Changing a 63-residue minibinder against a DUF6794 domain protein, one variant at a time

The target is a DUF6794 domain-containing protein from Bacteroidota.

Target sequence: MKLSHYITTAFLISAIPVLCISQEEDPYQKKYEYRIRQQVLYGVYIPKDVTEALVQLNKLTDEESKAKLKTMSEKDVVDKLFFSFGRWMTYNWSFYEGSRLSVNLRSMGIYDPDDMARFLMIVFHRSLNKKPLEIKELLKGFHGKEKNAKAERRKKGTVIYEEKRQREKPPEGGNGN

Starting binder sequence: NEKEEMKERLKKLLKFMLEELEKLKEKIKKNDDDGDDDKFVLEFMKGMIKSMKRQLEMLEKMQ

Structure prediction before any mutation:
């Protein structure tokens, strides 16, 4: 490998330090990279994947609550408990800021932090009822939701995109990556 | 510093959950048709709030 070819472009790209600065000195990216590697954030154990998340939900939910959850439909569990149970998950496991669990869920194609909570609520409810989890079929629904949201942004252009961002909750405890 | 962030996040979540709890109490008081499910959701929220309050007390004690 010849060093002289590398030097020839260095003069035109005095922005090389800028690229390095943006990669290594972005405090948001550094915090994100740190968070997604931690087993514990803010004193809370962060499950590494869906299996561990279900273990934690079983530990945190008493037997009386589990018994009542079993009697509810999947739709009712999600619709009626999202603003308590679901919202608690998004904060407890840092779905907005990023955590190792949110990375695992993103690798499965779930990018909306609220949908991460909805997904886990559905899977937890199915596990309580000893039903097949059918994760691949469930993920197809969430993948379709993301596809439609992307298509809507393309149709409506920048103005609608800006209005949508203004209407989103401030990420006080969350980060929409 | 991380302990203080954890307390602050927990306080914000508690405030939110308490506000939702009060909305649900008002819904049940009006005798809305969702009765049994809403009463379960209410008790479930109370349990979560109690647990979070205990966690906050422990964090404040650990100063």
């Amino acid at each position: 490998m010849k060093l002289s070819h590398y030097i020839t472009t260095a003069f035109l790209i005095s922005a090389i330090p800028v690229l390095c600065i943006s990669q290594e000195e972005d405090p948001y990216q550094k915090k994100y990279e740190y968070r997604i590697r931690q087993q514990v954030l803010y004193g809370v154990y962060i499950p590494k994947d869906v299996t561990e998340a279900l273990v934690q939900l079983n530990k945190l939910t008493d037997e009386e609550s589990k018994a009542k959850l079993k009697t509810m439909s999947e739709k009712d569990v999600v619709d009626k408990l999202f603003f308590s149970f679901g919202r608690w998950m998004t904060y407890n496991w840092s779905f907005y800021e990023g955590s190792r669990l949110s990375v695992n869920l993103r690798s499965m194609g779930i990018y909306d932090p609220d949908d991460m909570a909805r997904f886990l609520m559905i899977v937890f409810h199915r596990s309580l009822n000893k039903k097949p989890l059918e994760i691949k079929e469930l993920l197809k629904g969430f993948h379709g939701k993301e596809k439609n949201a992307k298509a809507e942004r393309r149709k409506k252009g920048t103005v609608i995109y800006e209005e949508k961002r203004q209407r989103e909750k401030p990420p006080e405890g969350g980060n929409g990556n | 510093n991380e302990k203080e962030e954890m307390k602050e996040r927990l306080k914000k979540l508690l405030k939110f959950m308490l506000e939702e709890l009060e909305k649900l109490k008002e819904k049940i008081k009006k005798n809305d048709d969702d009765g049994d499910d809403d009463k379960f959701v209410l008790e479930f929220m109370k349990g979560m709030i109690k647990s979070m309050k205990r966690q906050l007390e422990m964090l404040e004690k650990m100063q």

All structures here are computed models, and each change in binding is a prediction, not a measurement.

1. L13Y, M17T and D37Y go into the starting design together, and this variant is predicted to bind worse, so the starting design remains the incumbent. In that design, L13 and M17 sit on the binder's helix 1, L13 against the target's R87 and Y91 and M17 against its S84. D37, on helix 2, forms salt bridges with the target's K68 and K80, although the target's D76 is a like charge nearby. The variant yields no trustworthy pose, so its new contacts are unknown. One likely cost is D37Y, since an uncharged tyrosine cannot keep those salt bridges, but the three replacements are not separated.

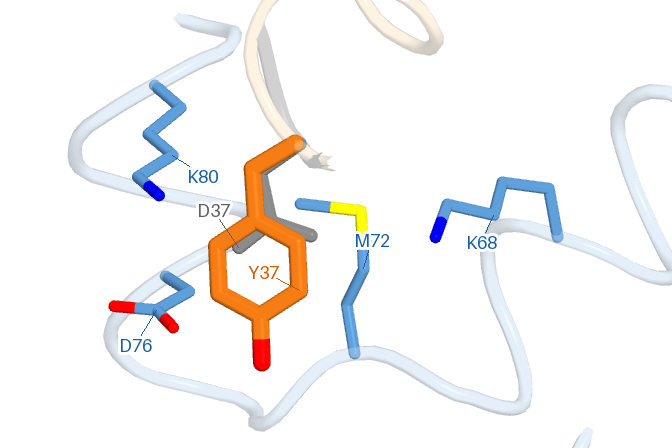
D37Y laid onto the starting design's pose, with the old side chain gray, the new one orange and the target's K68, M72, D76 and K80 blue. Each close-up shows one of several predicted models, with close polar atoms joined by dashes; a bond that most other predictions lack is treated as absent in the text.

2. With F16Y, E20L and E43K, the variant is predicted to bind better than the incumbent, and all three replacements are carried forward. On helix 1, F16 rests against the target's F83; Y16 instead hydrogen-bonds to the backbone of F83 and lies against R87. E20 only grazes F83, whereas L20 settles on F83 and S84. On helix 2, E43 has no lasting partner, while K43 forms a salt bridge with the target's E64. Each replacement thus gains something plausible, a polar, a greasy and a charged contact respectively, and the credit has to be shared.

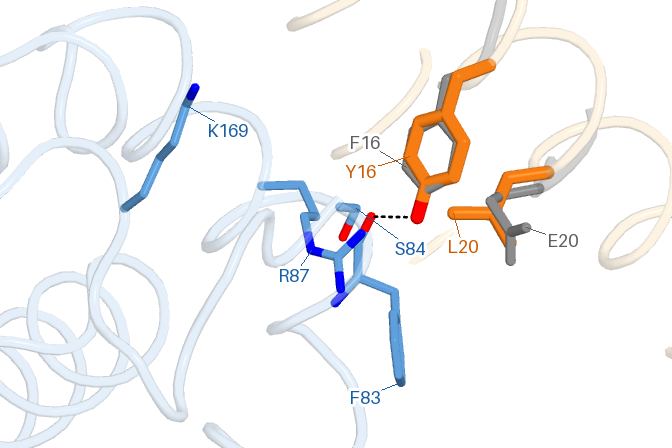
F16Y and E20L beside the target's F83, S84, R87 and K169.

3. R9F, M17Y and F40E make a variant with far lower predicted affinity, and the incumbent stays. R9, on helix 1, does several jobs: it lies against the target's Y42 and Y91, hydrogen-bonds to the backbone of Y91 and forms a salt bridge with E97. M17 touches S84. F40, on helix 2, covers the target's S65, K68, L69 and M72. No dependable pose comes back for the variant. Part of the loss may be F40E, which puts a charged side chain where a greasy one had faced L69 and M72, but the other two changes could matter as much.

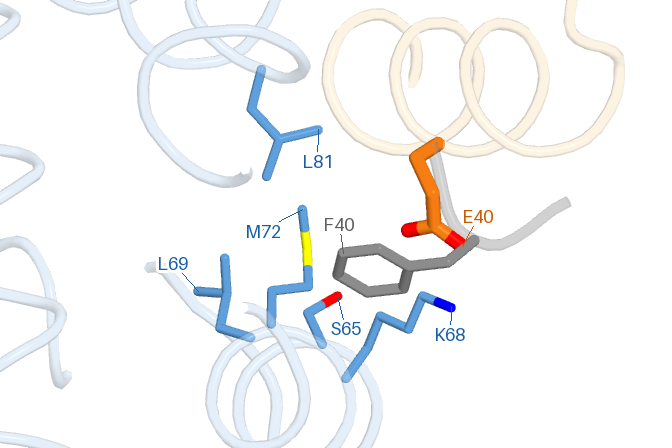
F40E beside the target's S65, K68, L69, M72 and L81.

4. R9K, Y16L and D37R are combined next, and the variant underperforms the incumbent in silico by a wide margin, so none is kept. The incumbent's R9 holds the target's E97 and Y91, its Y16 hydrogen-bonds to the backbone of F83, and its D37 pairs with K68 and K80. The variant's pose is too uncertain to show what replaces these contacts. D37R is a reasonable suspect, because it points a positive charge at two target lysines, though the trial cannot isolate it.

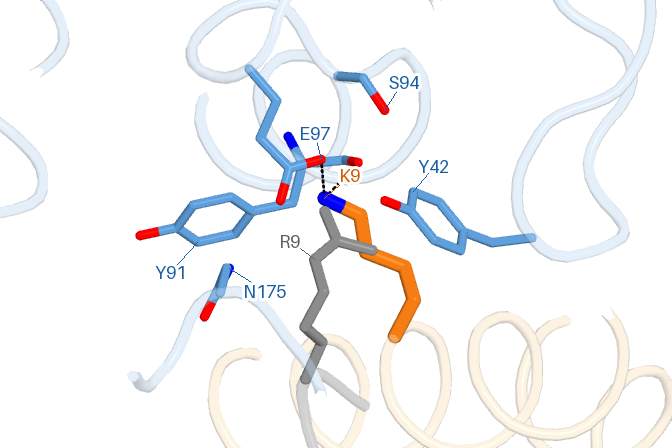
R9K beside the target's Y42, Y91, S94, E97 and N175.

5. R9D and F44Y give a variant that is predicted to bind worse, and the incumbent is unchanged. D9 loses everything R9 had and now sits near the target's E97. On helix 2, F44 had rested on S65 and F85; Y44 touches L81 and F85 and adds a hydrogen bond to T61. K43 also picks up a salt bridge with D62, but Y16 loses its hydrogen bond to the F83 backbone and L20 its contact with S84. The likeliest cost is R9D, which turns an attraction to E97 into a repulsion, though F44Y is not cleared.

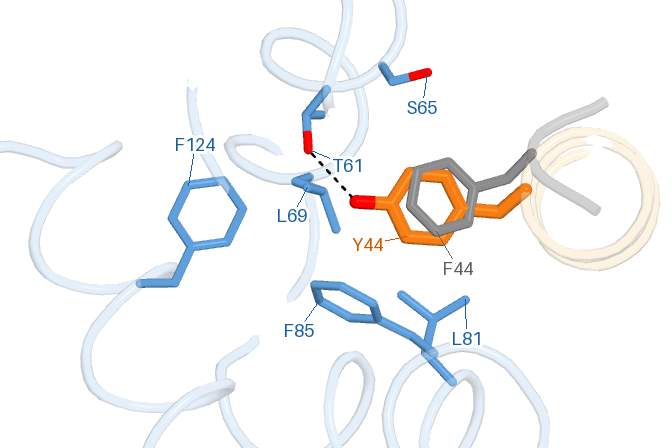
F44Y beside the target's T61, S65, L69, L81, F85 and F124.

6. L10V, M17R and F40L produce a variant whose predicted affinity is far lower, so the incumbent holds. L10, on helix 1, only skims the target's Y91. M17 lies on S84, and F40 spans S65, K68, L69 and M72. Again the model offers no reliable pose, so the fate of these contacts is unknown. Leucine is smaller than phenylalanine and may cover that patch less fully at position 40, but M17R and L10V are equally untested on their own.

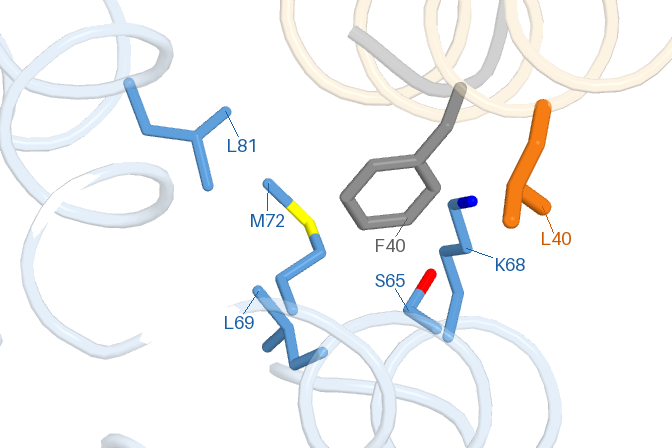
F40L laid onto the earlier design's pose, beside the target's S65, K68, L69, M72 and L81.

7. R9K, M17F and D36E come together in a variant that is predicted to bind worse than the incumbent, which stays in place. K9 keeps the salt bridge with the target's E97 but gives up Y42 and Y91 and lies close to R35, a like charge. F17 reaches further than M17 did, touching R87 and W88 as well as S84. At the start of helix 2, E36 grazes K68 just as D36 did. L20 loses its contact with S84. With gains at one position and losses at another, the contacts do not clearly explain the result.

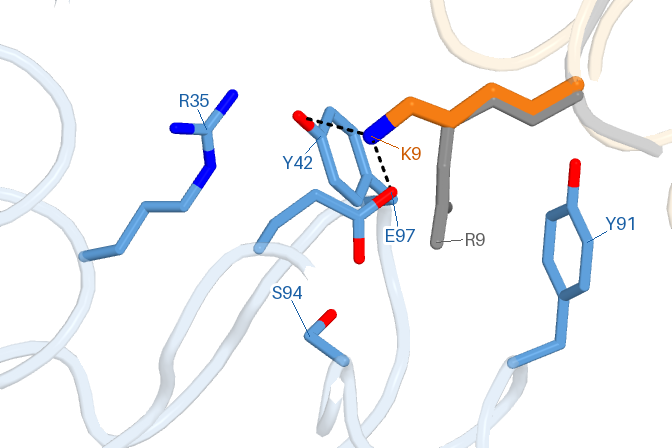
R9K beside the target's R35, Y42, Y91, S94 and E97.

8. L13M is the only replacement here, and the variant outperforms the incumbent in silico; M13 is carried forward. In the incumbent, L13 touches only the target's Y91. M13 keeps that contact and adds R87 and W88. Methionine's longer, flexible side chain probably lets it reach across more of this surface. Because nothing else changes, the predicted gain belongs to this position.

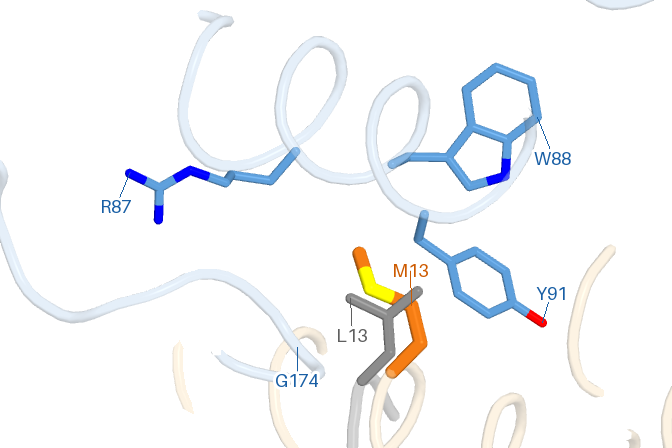
L13M beside the target's R87, W88, Y91 and G174.

9. Y16K and V41I are tried as a pair, and predicted affinity is far lower, so the incumbent remains. K16 finds no stable partner on the target, losing both the hydrogen bond to the F83 backbone and the contact with R87. On helix 2, I41 touches K80 and L81 exactly as V41 did. The whole pose shifts: R9 loses its hydrogen bond to the Y91 backbone, L20 leaves S84, and D34 drops a salt bridge with K80, while K43 gains one with D62. The loss of Y16's contacts, with a positive charge now placed near R87, is the likelier cause, but V41I cannot be excluded.

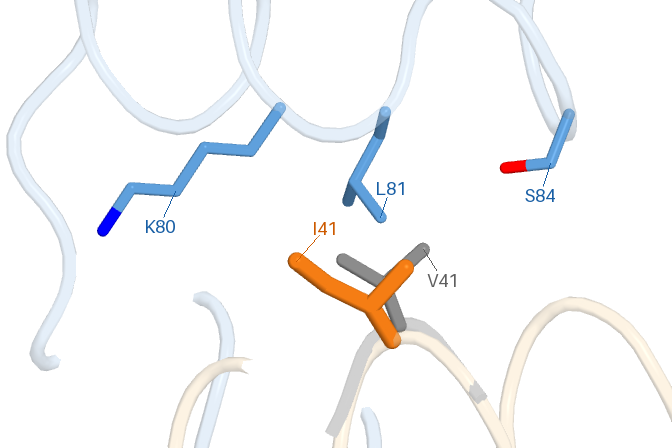
V41I beside the target's K80, L81 and S84.

10. M6E and M48L give a variant that is predicted to bind better, and both are carried forward. Near the start of helix 1, M6 rests on the target's Y42; E6 does too, and adds a hydrogen bond to the backbone of G43. On helix 2, M48 touches S84, F85 and W88, while L48 keeps W88 and exchanges the other two for L60. Nearby, K43 gains a salt bridge with D62 and M52 a contact with W88. E6's polar group makes a bond that methionine's side chain could not, which may help, but the two replacements share the credit.

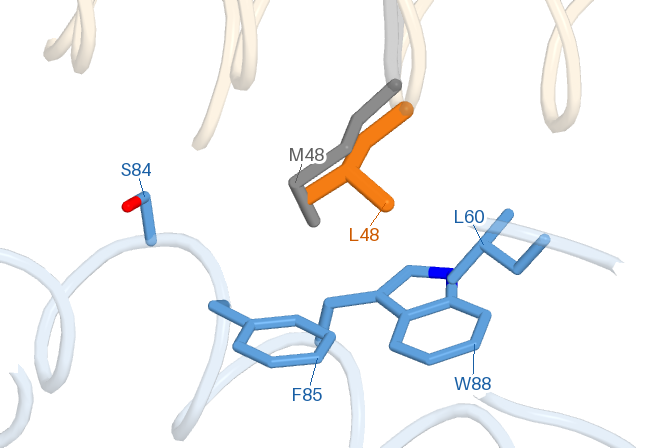
M48L beside the target's L60, S84, F85 and W88.

11. K12F and F44D leave predicted affinity about where it was, so the incumbent is kept. Position 12, on helix 1, has no stable partner on the target with either residue. F44 touches S65 and F85, and D44 exchanges them for L81. Elsewhere, Y16 gains a hydrogen bond to R87 and F40 reaches L81. Those gains may offset the greasy contact lost at position 44, which would explain the near tie.

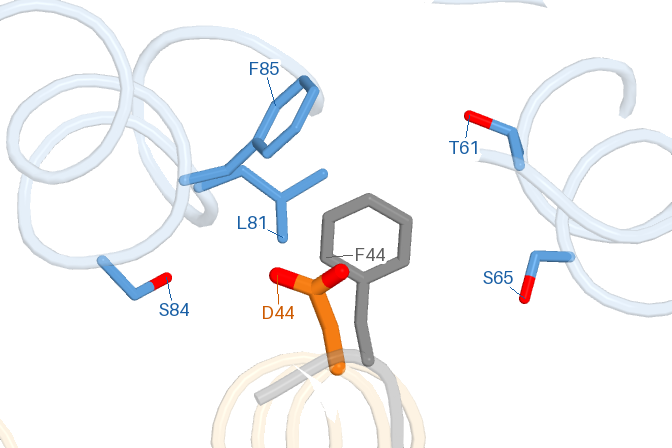
F44D beside the target's T61, S65, L81, S84 and F85.

12. Y16F, made alone, gives a variant that is predicted to bind far worse than the incumbent, so Y16 stays. F16 still lies against the target's R87, but the hydrogen bond to the backbone of F83 is gone. The two side chains differ only by a hydroxyl group, so the drop probably reflects that lost bond. This is the cleanest comparison at the position.

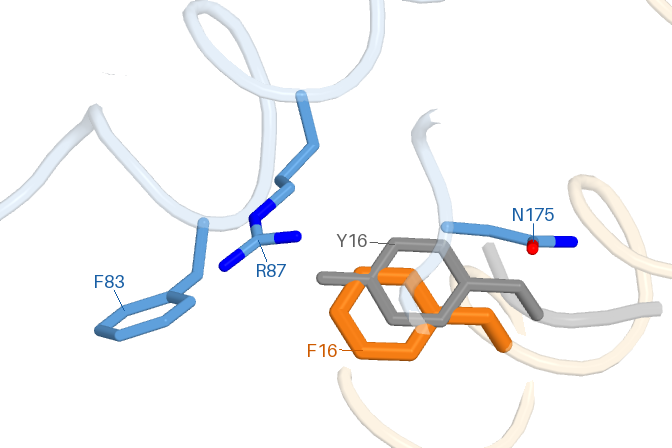
Y16F beside the target's F83, R87 and N175.

13. M13R, M17F and Q55M together make a variant that underperforms in silico by a large margin, and the incumbent stands. R13 forms a salt bridge with the target's E97 and keeps Y91, but loses R87 and W88. F17 leaves S84 for R87 and Y91. Late in helix 2, Q55 had hydrogen-bonded to the backbone of Y42; M55 touches V44 instead. R9 and L10 both lose Y91, though F40 gains L81. Bringing a positive R13 towards the target's R87 is one plausible cost among three.

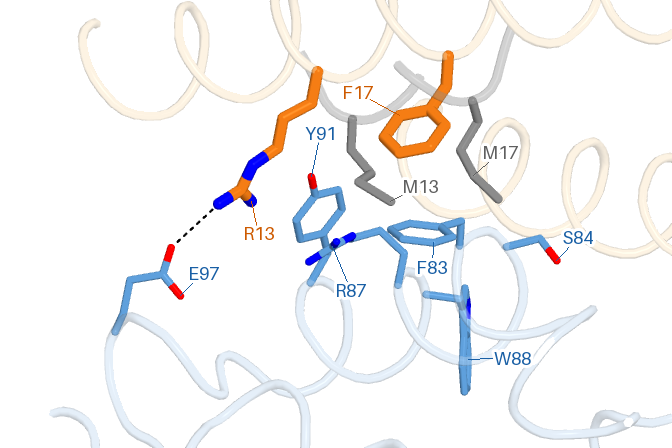
M13R and M17F beside the target's F83, S84, R87, W88, Y91 and E97.

14. R9K and L48Y are paired, and the variant is predicted to bind far worse, so neither is kept. K9 holds on to Y42 and E97 but gives up R9's contacts with Y91 and S94. Y48 still touches L60 and W88, and adds F85 and a hydrogen bond to T61. M17, F40 and F44 each gain a contact too. Against that, M13 loses R87 and W88, and L20 loses F83. The bulkier tyrosine may crowd out M13, though R9K contributes its own losses.

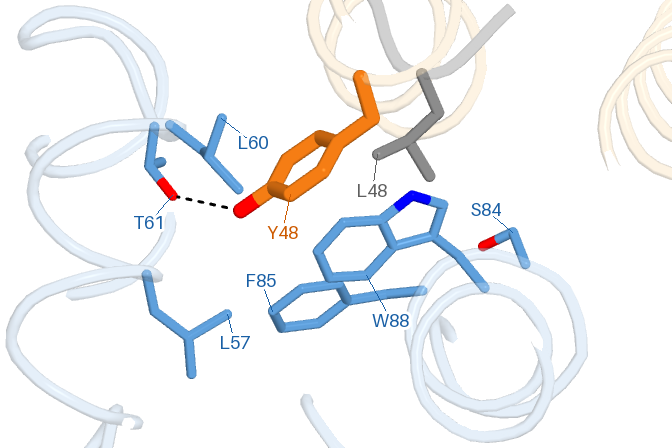
L48Y beside the target's L57, L60, T61, S84, F85 and W88.

15. Y16W and V41I form a variant with lower predicted affinity, and the incumbent is unchanged. W16 lies on the target's F83 and R87 but makes no hydrogen bond to the F83 backbone. I41 repeats V41's contacts with K80 and L81. M13 loses W88 and L20 loses S84. The missing hydrogen bond is again the likely weakness: a large aromatic surface alone does not seem to replace it.

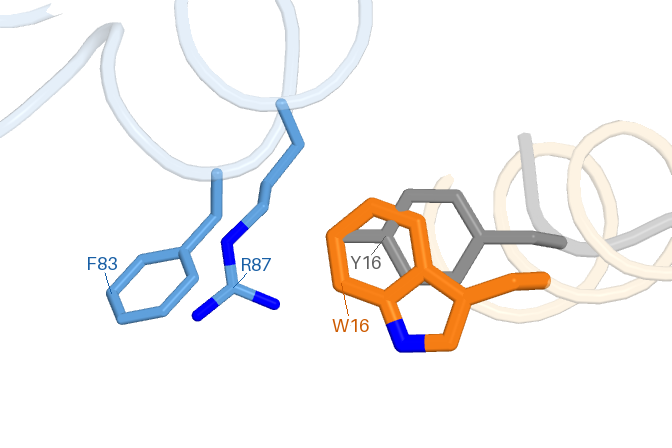
Y16W beside the target's F83 and R87.

16. D36P, D37F and F44Y go in together, and the variant is predicted to bind far worse, so the incumbent holds. The pose shifts, and none of the three new residues keeps a stable contact with the target. That removes D37's salt bridges with K68 and K80 and F44's hold on S65 and F85. M13 also loses W88, V41 loses K80, and R9 ends up near the like-charged R35. Phenylalanine cannot pair with the two lysines, which probably contributes, but the three effects are not separated.

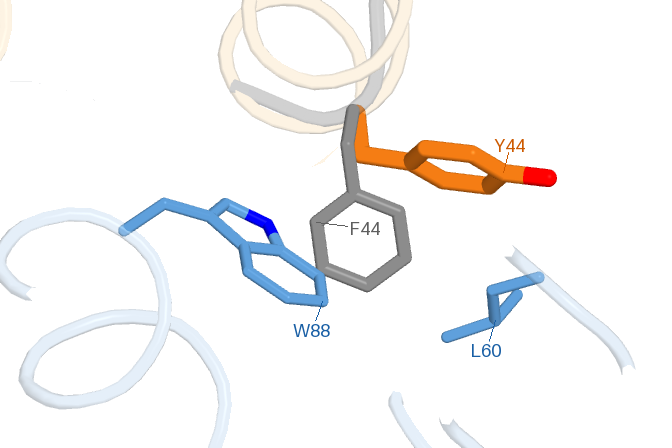
F44Y, with the old binder laid onto the new pose, beside the target's L60 and W88.

17. K7I, R9K and M52L give a variant that outperforms the incumbent in silico, and all three are carried forward. Position 7, on helix 1, has no stable partner before or after. K9 keeps its salt bridge with the target's E97 but loses Y42, Y91 and S94, and sits near R35. On helix 2, L52 holds W88, as M52 did, and adds Y91, while M58 gains G43. The extra greasy contact from L52 may outweigh what K9 gives up. R9K also appears in weaker variants, so its own effect remains unclear.

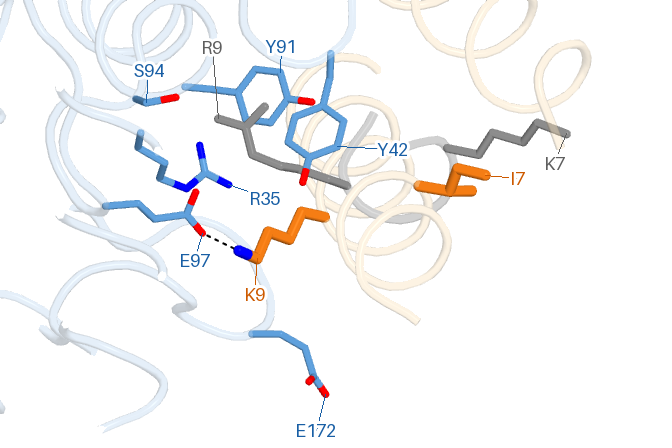
R9K and K7I beside the target's R35, Y42, Y91, S94, E97 and E172.

18. G47M is made alone, and the variant is predicted to bind about as well as the incumbent, so G47 is retained. G47, on helix 2, has no stable contact with the target; M47 reaches L60. The contacts do not show why this added greasy contact brings no predicted benefit.

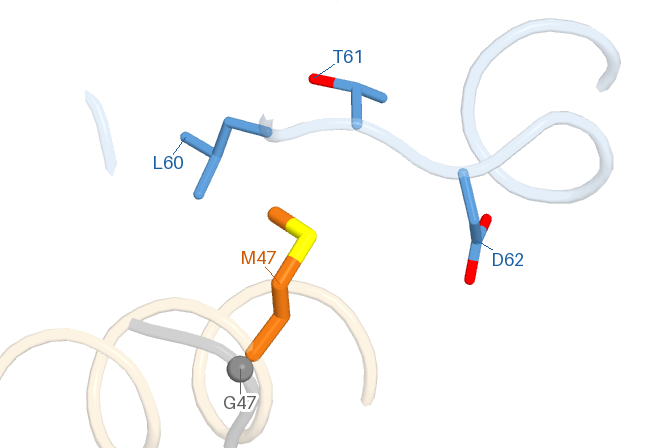
G47M beside the target's L60, T61 and D62.

The best design overall is therefore the one from variant 17, and its predicted affinity is far higher than the starting design's. It carries M6E, K7I, R9K, L13M, F16Y, E20L, E43K, M48L and M52L.

Final binder sequence: NEKEEEIEKLKKMLKYMLELLEKLKEKIKKNDDDGDDDKFVLKFMKGLIKSLKRQLEMLEKMQ

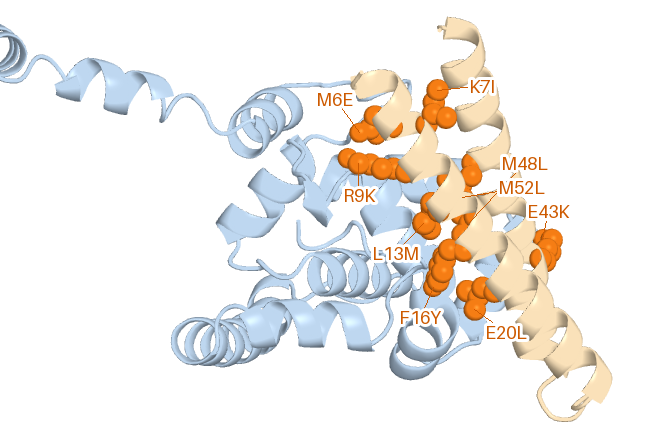
The whole final complex, with the target pale blue, the binder pale orange and the side chains that differ from the start shown as orange spheres.

What does this target want from a binder? On helix 1, the predictions most clearly favor tyrosine at position 16, able to hydrogen-bond to the backbone of the target's F83 while lying on R87. Phenylalanine fails there alone, and leucine, lysine and tryptophan fail in company. Position 13 favors a long, flexible methionine across R87, W88 and Y91. M17 and L20 complete the greasy contact with F83 and S84, and every variant that replaces M17 does worse, though never on its own.

Charge should be matched to the target. Position 37 favors a negative residue facing K68 and K80, and position 43 a lysine near D62 and E64. Position 9 favors a positive residue facing E97; whether arginine or lysine is better remains open. On helix 2, F40 suits the patch around L69 and M72, and leucines at 48 and 52 suit W88, though those leucines arrived alongside other changes. Position 44 looks more tolerant, since aspartate there, paired with K12F, costs little.

The predictions advise against losing the hydroxyl at 16, placing a positive or uncharged residue at 37, or placing a negative one at 9. They also suggest that an added contact, as with G47M, is not by itself a gain.